# Fitting a minibinder to a cadherin-like domain

A protein surface that mixes prolines, glycines and charged side chains poses an awkward chemical problem. Any partner must accommodate small nonpolar patches while compensating for the water it strips from polar groups. Here the target is a cadherin-like domain-containing protein from Acetobacteraceae, and the partner is a 90-residue minibinder.

Target sequence: MRGAIGAVAMALLGGAPAVGQSPATPGPTCEVPPFRGMTQPGGADARMSVSNTGGSCRIRLWADVEARQPFASVTLTRPPTQGSVTILPEGVAYRPNPGYRGPDLFEVAASGTVRGNPISGRIRVEVTVLPPP

Starting binder: MSLEELIERMIERVEEEANVERNSAERIVEEFFRELAKYEGNFEEAFKALKKKYLEYYKGVNPDDVSYFIAMVYKIFRREWEKYLEERRR

Co-folded model of the target and the binder:
Amino acid sequence: MRGAIGAVAMALLGGAPAVGQSPATPGPTCEVPPFRGMTQPGGADARMSVSNTGGSCRIRLWADVEARQPFASVTLTRPPTQGSVTILPEGVAYRPNPGYRGPDLFEVAASGTVRGNPISGRIRVEVTVLPPP
Amino acid sequence: MSLEELIERMIERVEEEANVERNSAERIVEEFFRELAKYEGNFEEAFKALKKKYLEYYKGVNPDDVSYFIAMVYKIFRREWEKYLEERRR
Repeated sequence: MRGAIGAVAMALLGGAPAVGQSPATPGPTCEVPPFRGMTQPGGADARMSVSNTGGSCRIRLWADVEARQPFASVTLTRPPTQGSVTILPEGVAYRPNPGYRGPDLFEVAASGTVRGNPISGRIRVEVTVLPPP
Repeated sequence: MSLEELIERMIERVEEEANVERNSAERIVEEFFRELAKYEGNFEEAFKALKKKYLEYYKGVNPDDVSYFIAMVYKIFRREWEKYLEERRR
């Protein structure tokens, strides 16, 4: 249910001030703030906030962002302790253990080629697991 | 193109091009249109307000990464906004 966007559209179409509708949009969280530097010597640090609804939260990892080219190989180098990670063609997905809330952490290494050149990277993901909305 | 179609297209483009999950794309587009209403359709003032909010929201994240993300969102919103305005002139 995505009613908040509809309310904003109505306000703009009318040209008048919106009736004080700023609807809360409660829903599952899967938020990964921007990060770069996977292929730099220190690797990237990313954060993830995820609601524990039984689903997972994806991080897309691109060897070439503009071409949307994923890494050829992705390996979980530090598994999380309060969830699980699934390797996907375009990145990874984290799923919290049922009932867990609090911090978690995992690390991933990745490799491939871009325009014939070898490329490698790694990322450390600090997870905050939130209760269901 | 209706306003609702513009909103949906902006969400889709942010999700795809800025590499965020759909809920996050919906949130930033929703907040942009709230600012747009507040500034009576002035795109640049609305985006300036949105940028200020997101710089604070991502406080503690690498500022170069945040700036890159915001620049991508600006490019997407400007492009789709101009298409919308151009189609309405017909």

All structures and outcomes are computed, not measured, with each edit's effect inferred from how a prediction model rates the interface. Every step edits the binder and compares the result with the parent sequence, the best design so far. Edits are discarded unless described as carried forward.

## Step 1

Relative to the parent sequence, would E30D, A37G and V61I be expected to raise or lower binding? Neither; predicted binding stays about the same.

The edits shorten an acid and remove a methyl group in helix 2, and enlarge a nonpolar loop residue. The model cannot reliably place either the starting binder or this variant on the target, so there are no contacts to compare.

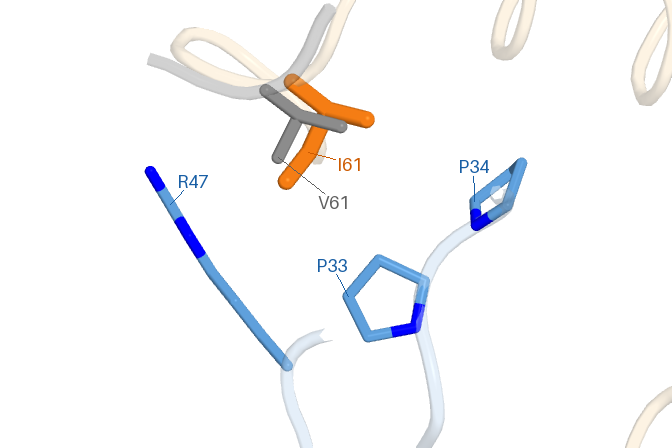
V61I near target P33, P34 and R47, with the old side chain gray, the new one orange and target residues blue, as in all the close-ups. Throughout, dashed lines are the polar contacts of just the one model drawn; the text counts only contacts that most of the models share.

## Step 2

Is the variant with E21N, Y58W and D64E a stronger or weaker binder than the parent sequence? Stronger, by prediction.

A defined binding arrangement now appears. The binder's loop residue N21 hydrogen-bonds to the backbone of target C30 and V32 and rests against E31 and V32. In another loop, W58 hydrogen-bonds to target E31 and lies on P33 and P34, while E64 in helix 4 grazes target R36.

A neutral amide suits exposed backbone, and a broad aromatic ring suits prolines, though no edit can be credited alone. All three are carried forward.

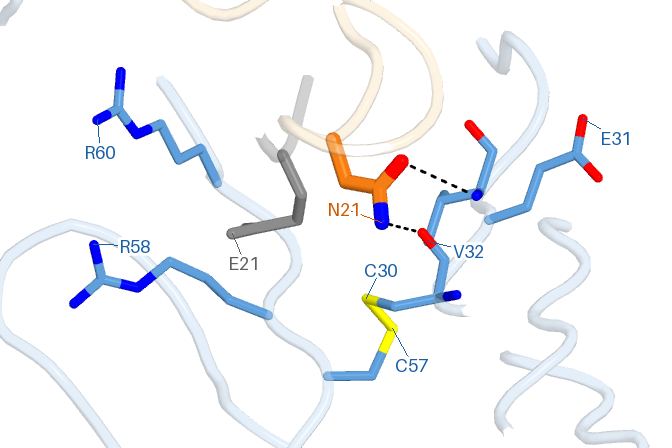
E21N with target residues including C30, E31 and V32.

## Step 3

Would L36H hurt how this binder sticks to the target? No, it is predicted to help greatly.

The leucine in helix 2 only brushes target L12, and the histidine makes no lasting contact. Elsewhere, binder N19 moves its backbone-directed hydrogen bond from target F35 to R60, and W58 settles against target E31. Binder E15 and V20 lose their contacts with target R60 and P34, respectively.

Local contacts do not explain the gain, which may be indirect. L36H is carried forward.

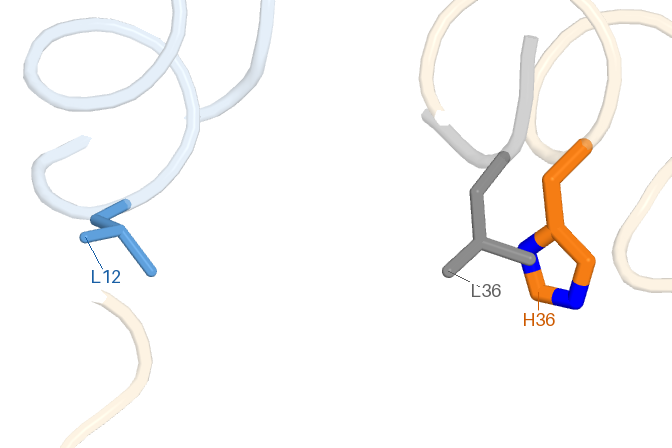
L36H beside target L12.

## Step 4

Would you expect N23L, Y57W and E64Y to help this binder engage the target? No, they are predicted to hinder it.

In helix 2, L23 sits against target P28, T29 and C30, which the asparagine only skims. In helix 3, however, W57 gives up tyrosine's hydrogen bond and close fit with target E31 and meets target P23 instead. Y64, like the glutamate, hardly reaches target R36.

Losing the tyrosine's hold on E31 is a plausible cost, although the edits are not separated.

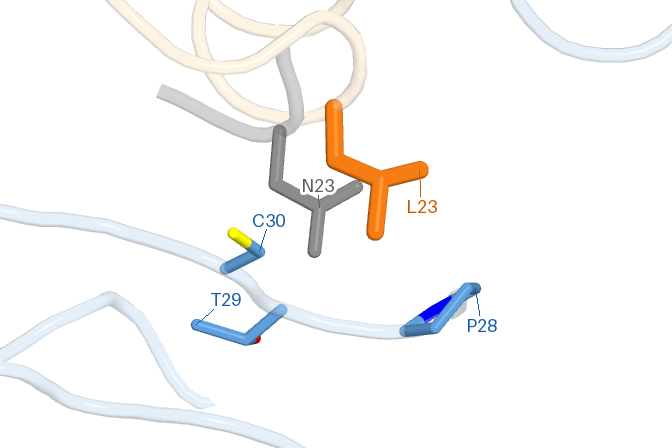
N23L beside target P28, T29 and C30.

## Step 5

Would W58S and Y68L be expected to raise or lower binding relative to the parent sequence? Lower it sharply, most likely.

In the parent sequence, W58 covers target E31, P33 and P34, and Y68 in helix 4 leans on target R36. With both rings gone, the model finds no convincing placement. Serine is probably too small to cover the prolines, and leucine lacks a flat face for arginine, but either edit could dominate.

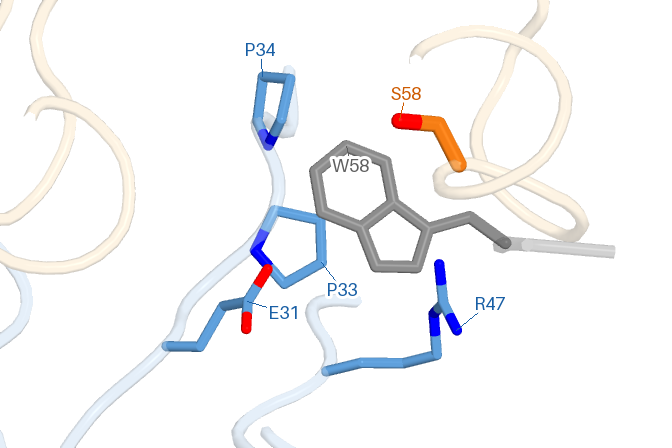
W58S with target E31, P33, P34 and R47.

## Step 6

Is the variant with S24T, G60D and L85V a stronger or weaker binder? It is predicted to be weaker.

The binder's loop residue G60 hydrogen-bonds through its backbone to target R47. Aspartate makes only a glancing contact there, despite its complementary charge. T24 in helix 2 touches the target lightly, as serine does, and position 85 in helix 4 stays out of contact.

The binder moves, and W58 slips off target E31. Glycine's flexibility may matter, but its share is unresolved.

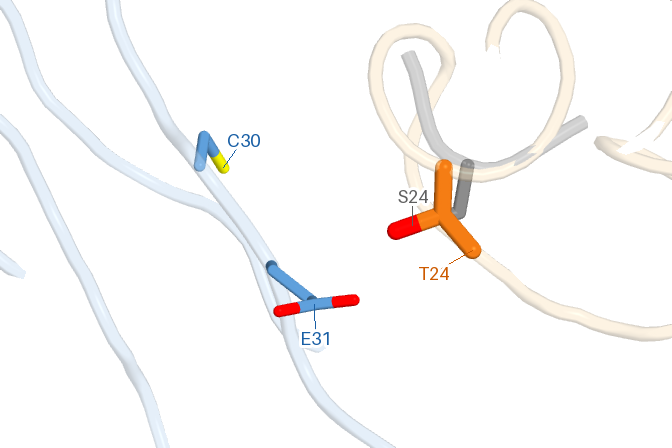
S24T beside target C30 and E31.

## Step 7

Would E64R and F69Y hurt how this binder sticks to the target? Yes, they are predicted to hurt badly.

Both positions lie in helix 4, where E64 just reaches target R36 and F69 rests on target P34. The variant has no dependable docked arrangement. Arginine may repel R36, or the added hydroxyl may suit the proline contact poorly.

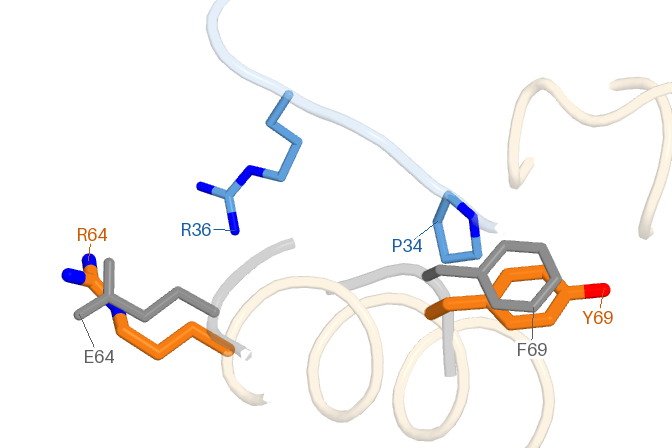
F69Y and E64R with target P34 and R36.

## Step 8

Would you expect Y57K to help this binder engage the target? No, modelled engagement suffers greatly.

Tyrosine both hydrogen-bonds to target E31 and lies against it. Lysine replaces this with a salt bridge, while binder N19 trades its bond to the target R60 backbone for one to W62.

Opposite charge is evidently not enough. Together with the tryptophan in step 4, this suggests that the position benefits from having both a ring and a well-placed hydroxyl.

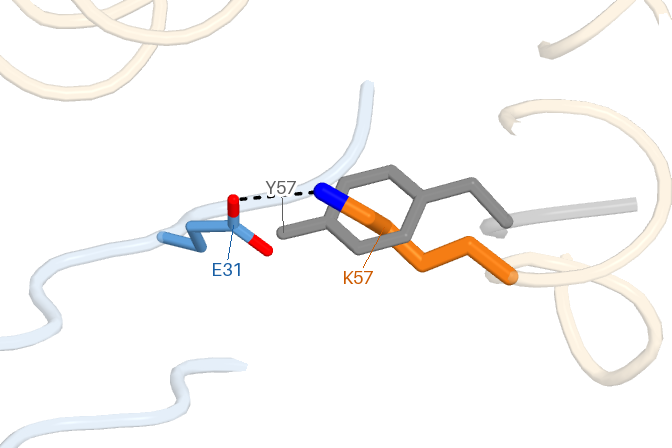
Y57K beside target E31.

## Step 9

Would V20G, F69Y and R89A be expected to raise or lower binding? Lower it by a wide margin, the model predicts.

The binder's loop valine lightly touches target V32, whereas glycine pairs backbone to backbone with target R60. Y69 retains the contact with target P34, and position 89 in helix 4 stays clear of the target.

As the binder repositions, its E16 and N19 lose their bonds to target R60, and W58 leaves target E31. A rearranged loop could be responsible, though the edits are confounded.

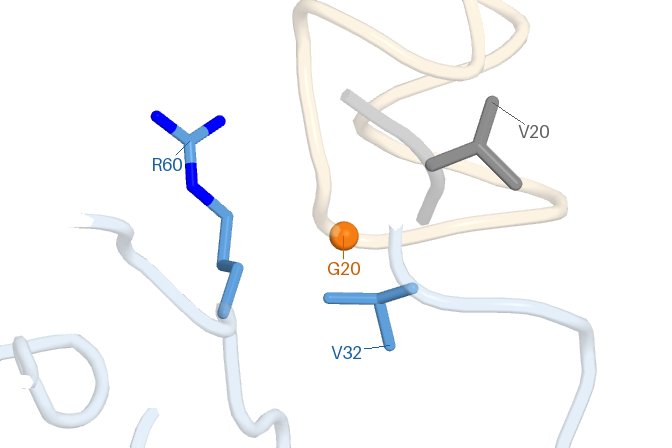
V20G with target V32 and R60.

## Step 10

Is the V66A variant a stronger or weaker binder than the parent sequence? Much weaker, according to the prediction.

V66 in helix 4 makes only marginal contact with target P34, yet alanine leaves the model unable to dock the binder confidently. So small a contact hardly explains the loss. Valine may instead support the binder's own fold or neighboring interface residues.

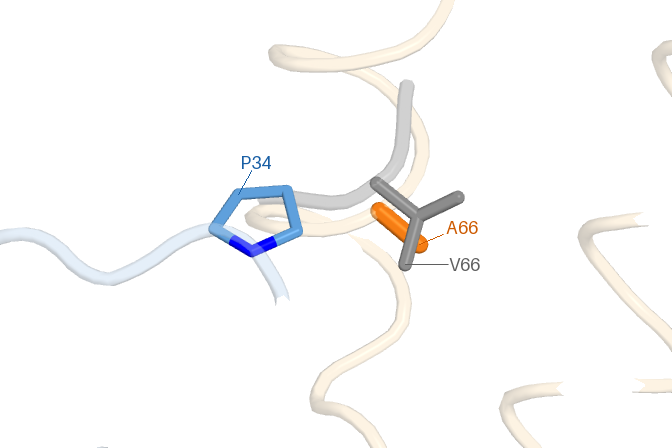
V66A beside target P34.

## Step 11

Would E17K and Y68R hurt how this binder sticks to the target? Yes, they are predicted to hurt.

Position 17 in helix 1 grazes target R68 before and after. At binder position 68, arginine replaces tyrosine's snug contact with a positive charge near target R36.

Binder E64 gains a salt bridge to R36, but binder E16 loses one to target R60. Repulsion and the missing ring are reasonable suspects, though neither is isolated.

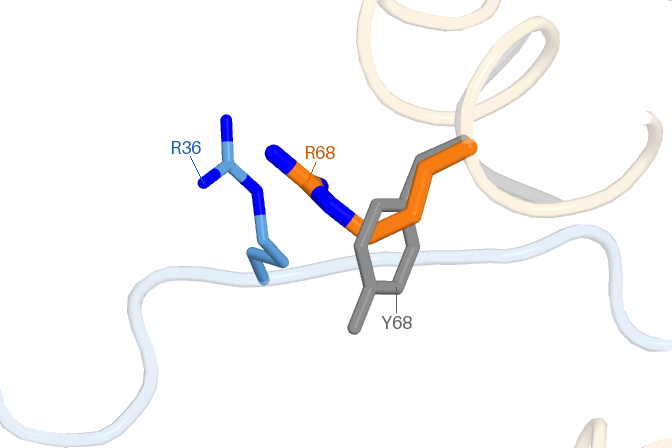
Y68R beside target R36.

## Step 12

Would you expect E17R and A37Q to help this binder engage the target? Yes, they are predicted to help.

R17 brings positive charge near target R68, which the glutamate only grazes, and position 37 in helix 2 remains out of contact. Neither explains the improvement directly.

The binder resettles, however. Its A18 backbone now hydrogen-bonds to target R60, and N19 nestles against target V32 and pairs with its backbone. These gains may outweigh binder E16's lost salt bridges to target R60 and R68. Both edits are carried forward.

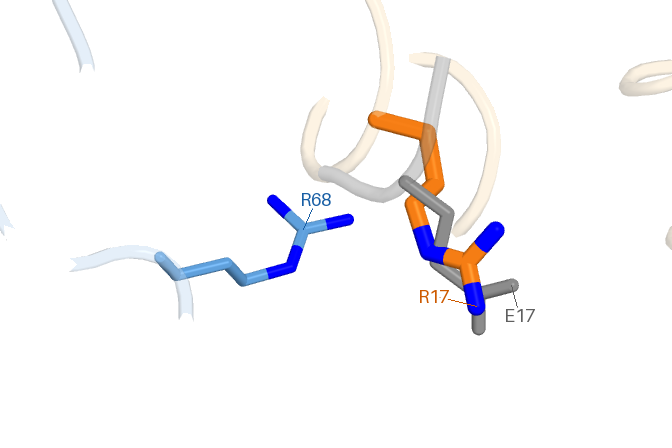
E17R beside target R68.

## Step 13

Relative to the new parent sequence, would N19D and G60D be expected to raise or lower binding? Lower it substantially, most likely.

The binder's loop residue N19 bonds to the backbone of target V32 and R60 and fits against V32 and I59. Aspartate instead forms salt bridges with target R60 and R68 and a hydrogen bond with W62. Binder position 60 only skims target R47 either way.

The binder shifts, and its A18 and N21 lose bonds to target R60 and P28, respectively. The new charge pairs apparently fail to compensate.

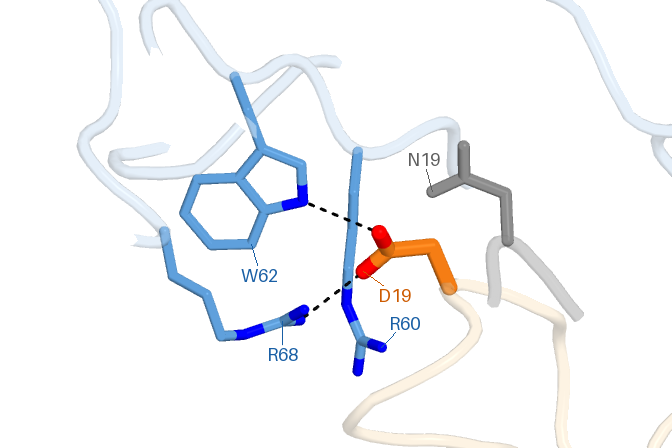
N19D with target R60, W62 and R68, the old binder overlaid on the new pose.

## Step 14

Is the variant with S24T, F69Y and L85V a stronger or weaker binder? Far weaker, in the model.

In this parent sequence, S24 hydrogen-bonds to the target C30 backbone and rests on E31. Threonine bonds to the target V32 backbone instead. Y69 still meets target P34, and position 85 remains uninvolved.

The displaced binder also loses helix 1 contacts, including I7 with target V8. Altered backbone pairing may contribute, but all three edits remain candidates.

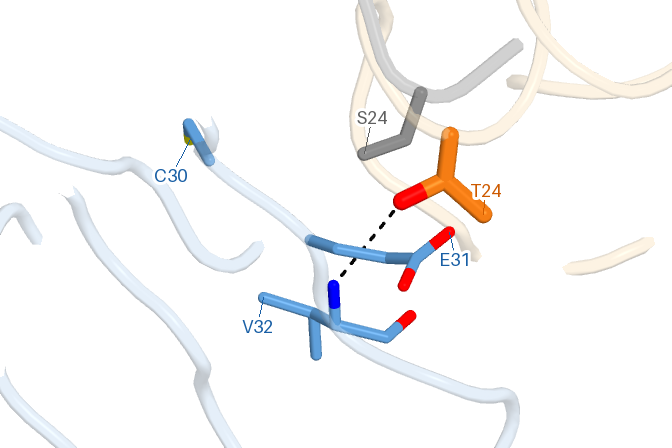
S24T with target C30, E31 and V32, the old binder overlaid on the new pose.

## Step 15

Would N19D alone hurt how this binder sticks to the target? Yes, it is predicted to hurt severely.

Aspartate again exchanges the bonds to the target V32 and R60 backbone for salt bridges to R60 and R68. The binder moves, separating its A18 from target R60 and its V20 from target E31.

This edit is therefore sufficient for a large loss without G60D. Asparagine's amide can donate a hydrogen bond to backbone, whereas a carboxylate cannot and may be drawn away by the arginines.

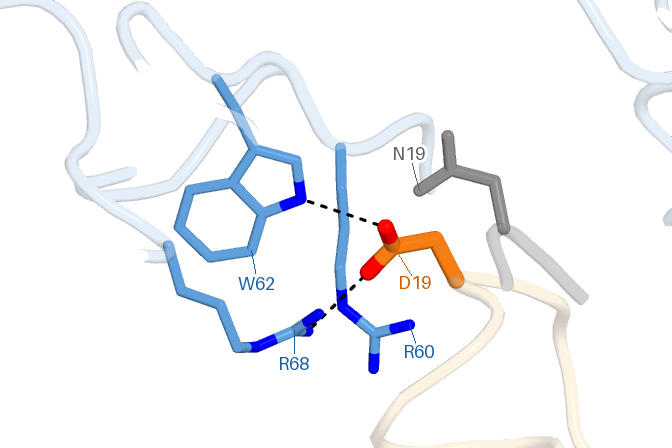
N19D with target R60, W62 and R68, the old binder overlaid on the new pose.

## Step 16

Would you expect S24T alone to help this binder engage the target? No, it is expected to hinder engagement greatly.

Threonine loses serine's bond to the target C30 backbone and only brushes C30 and E31. As the binder shifts, its N23 leaves target P28 and its R27 stops bonding to target T29.

The hydroxyl is still present, so the added methyl group probably interferes with a close fit. That is consistent with the losses in steps 6 and 14.

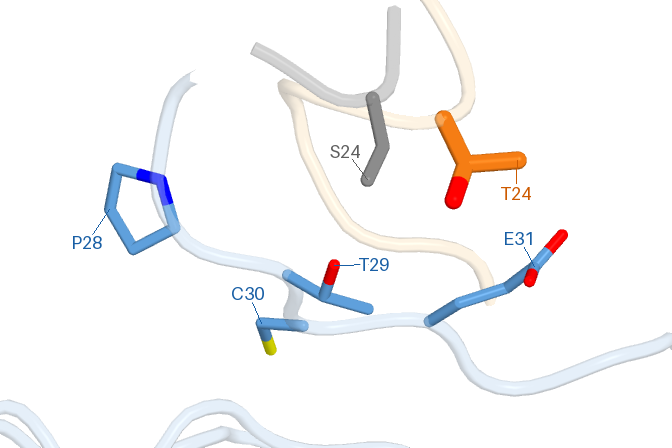
S24T with target P28, T29, C30 and E31.

## Step 17

Would V20G alone be expected to raise or lower binding? Lower it steeply, most likely.

Valine rests against target E31, whereas glycine makes only a faint contact with target R60. In the altered arrangement, binder E15 exchanges a backbone hydrogen bond to R60 for a salt bridge, and I7 leaves target V8.

Here and in step 9, glycine turns toward R60, suggesting that valine helps hold the loop in position.

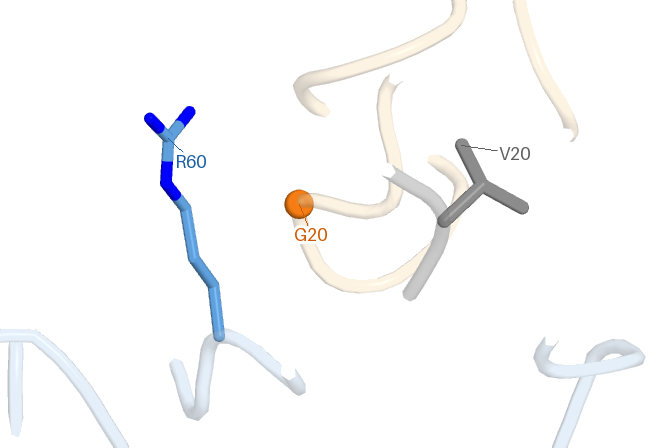
V20G with target R60, the old binder overlaid on the new pose.

## The resulting design

The best design is the one from step 12, carrying E17R, E21N, L36H, A37Q, Y58W and D64E. Its interface is confidently modelled, and its predicted binding is far better than that of the starting binder.

Final binder: MSLEELIERMIERVEERANVNRNSAERIVEEFFREHQKYEGNFEEAFKALKKKYLEYWKGVNPEDVSYFIAMVYKIFRREWEKYLEERRR

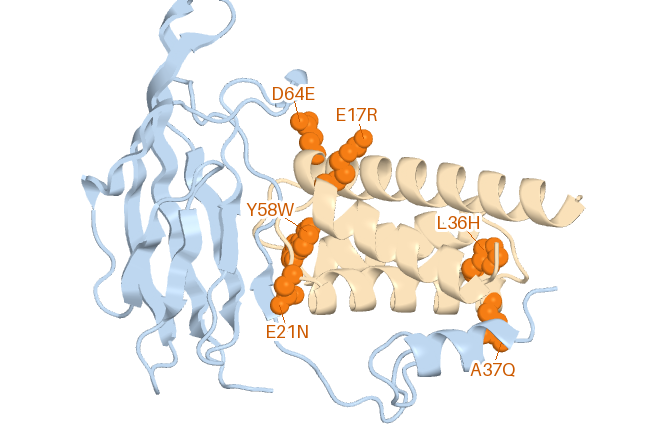
The whole final complex, with the target pale blue, the binder pale orange and side chains that differ from the start as orange spheres.

## What this target wants

The predictions favor small, neutral polar residues along the target's exposed backbone. Binder N19 reaches target V32 and R60, N21 reaches P28 and C30, N23 reaches G27 and P28, and S24 reaches C30. Nonpolar V20 belongs among them. Single edits argue against aspartate at binder position 19, glycine at 20 and threonine at 24.

The predictions also favor aromatic rings, with binder Y57 against target E31, W58 over P33 and P34, and F69 on P34. The evidence is clearest for Y57, since the others change only alongside further edits. Binder E64 and D65 supply acidic partners for target R36, and variants adding arginine nearby fare worse. Binder V66 and H36 are worth keeping despite little or no direct contact.

Above all, avoid trading backbone hydrogen bonds or a well-fitted ring for a salt bridge. Both single edits that make such a trade sharply weaken predicted binding.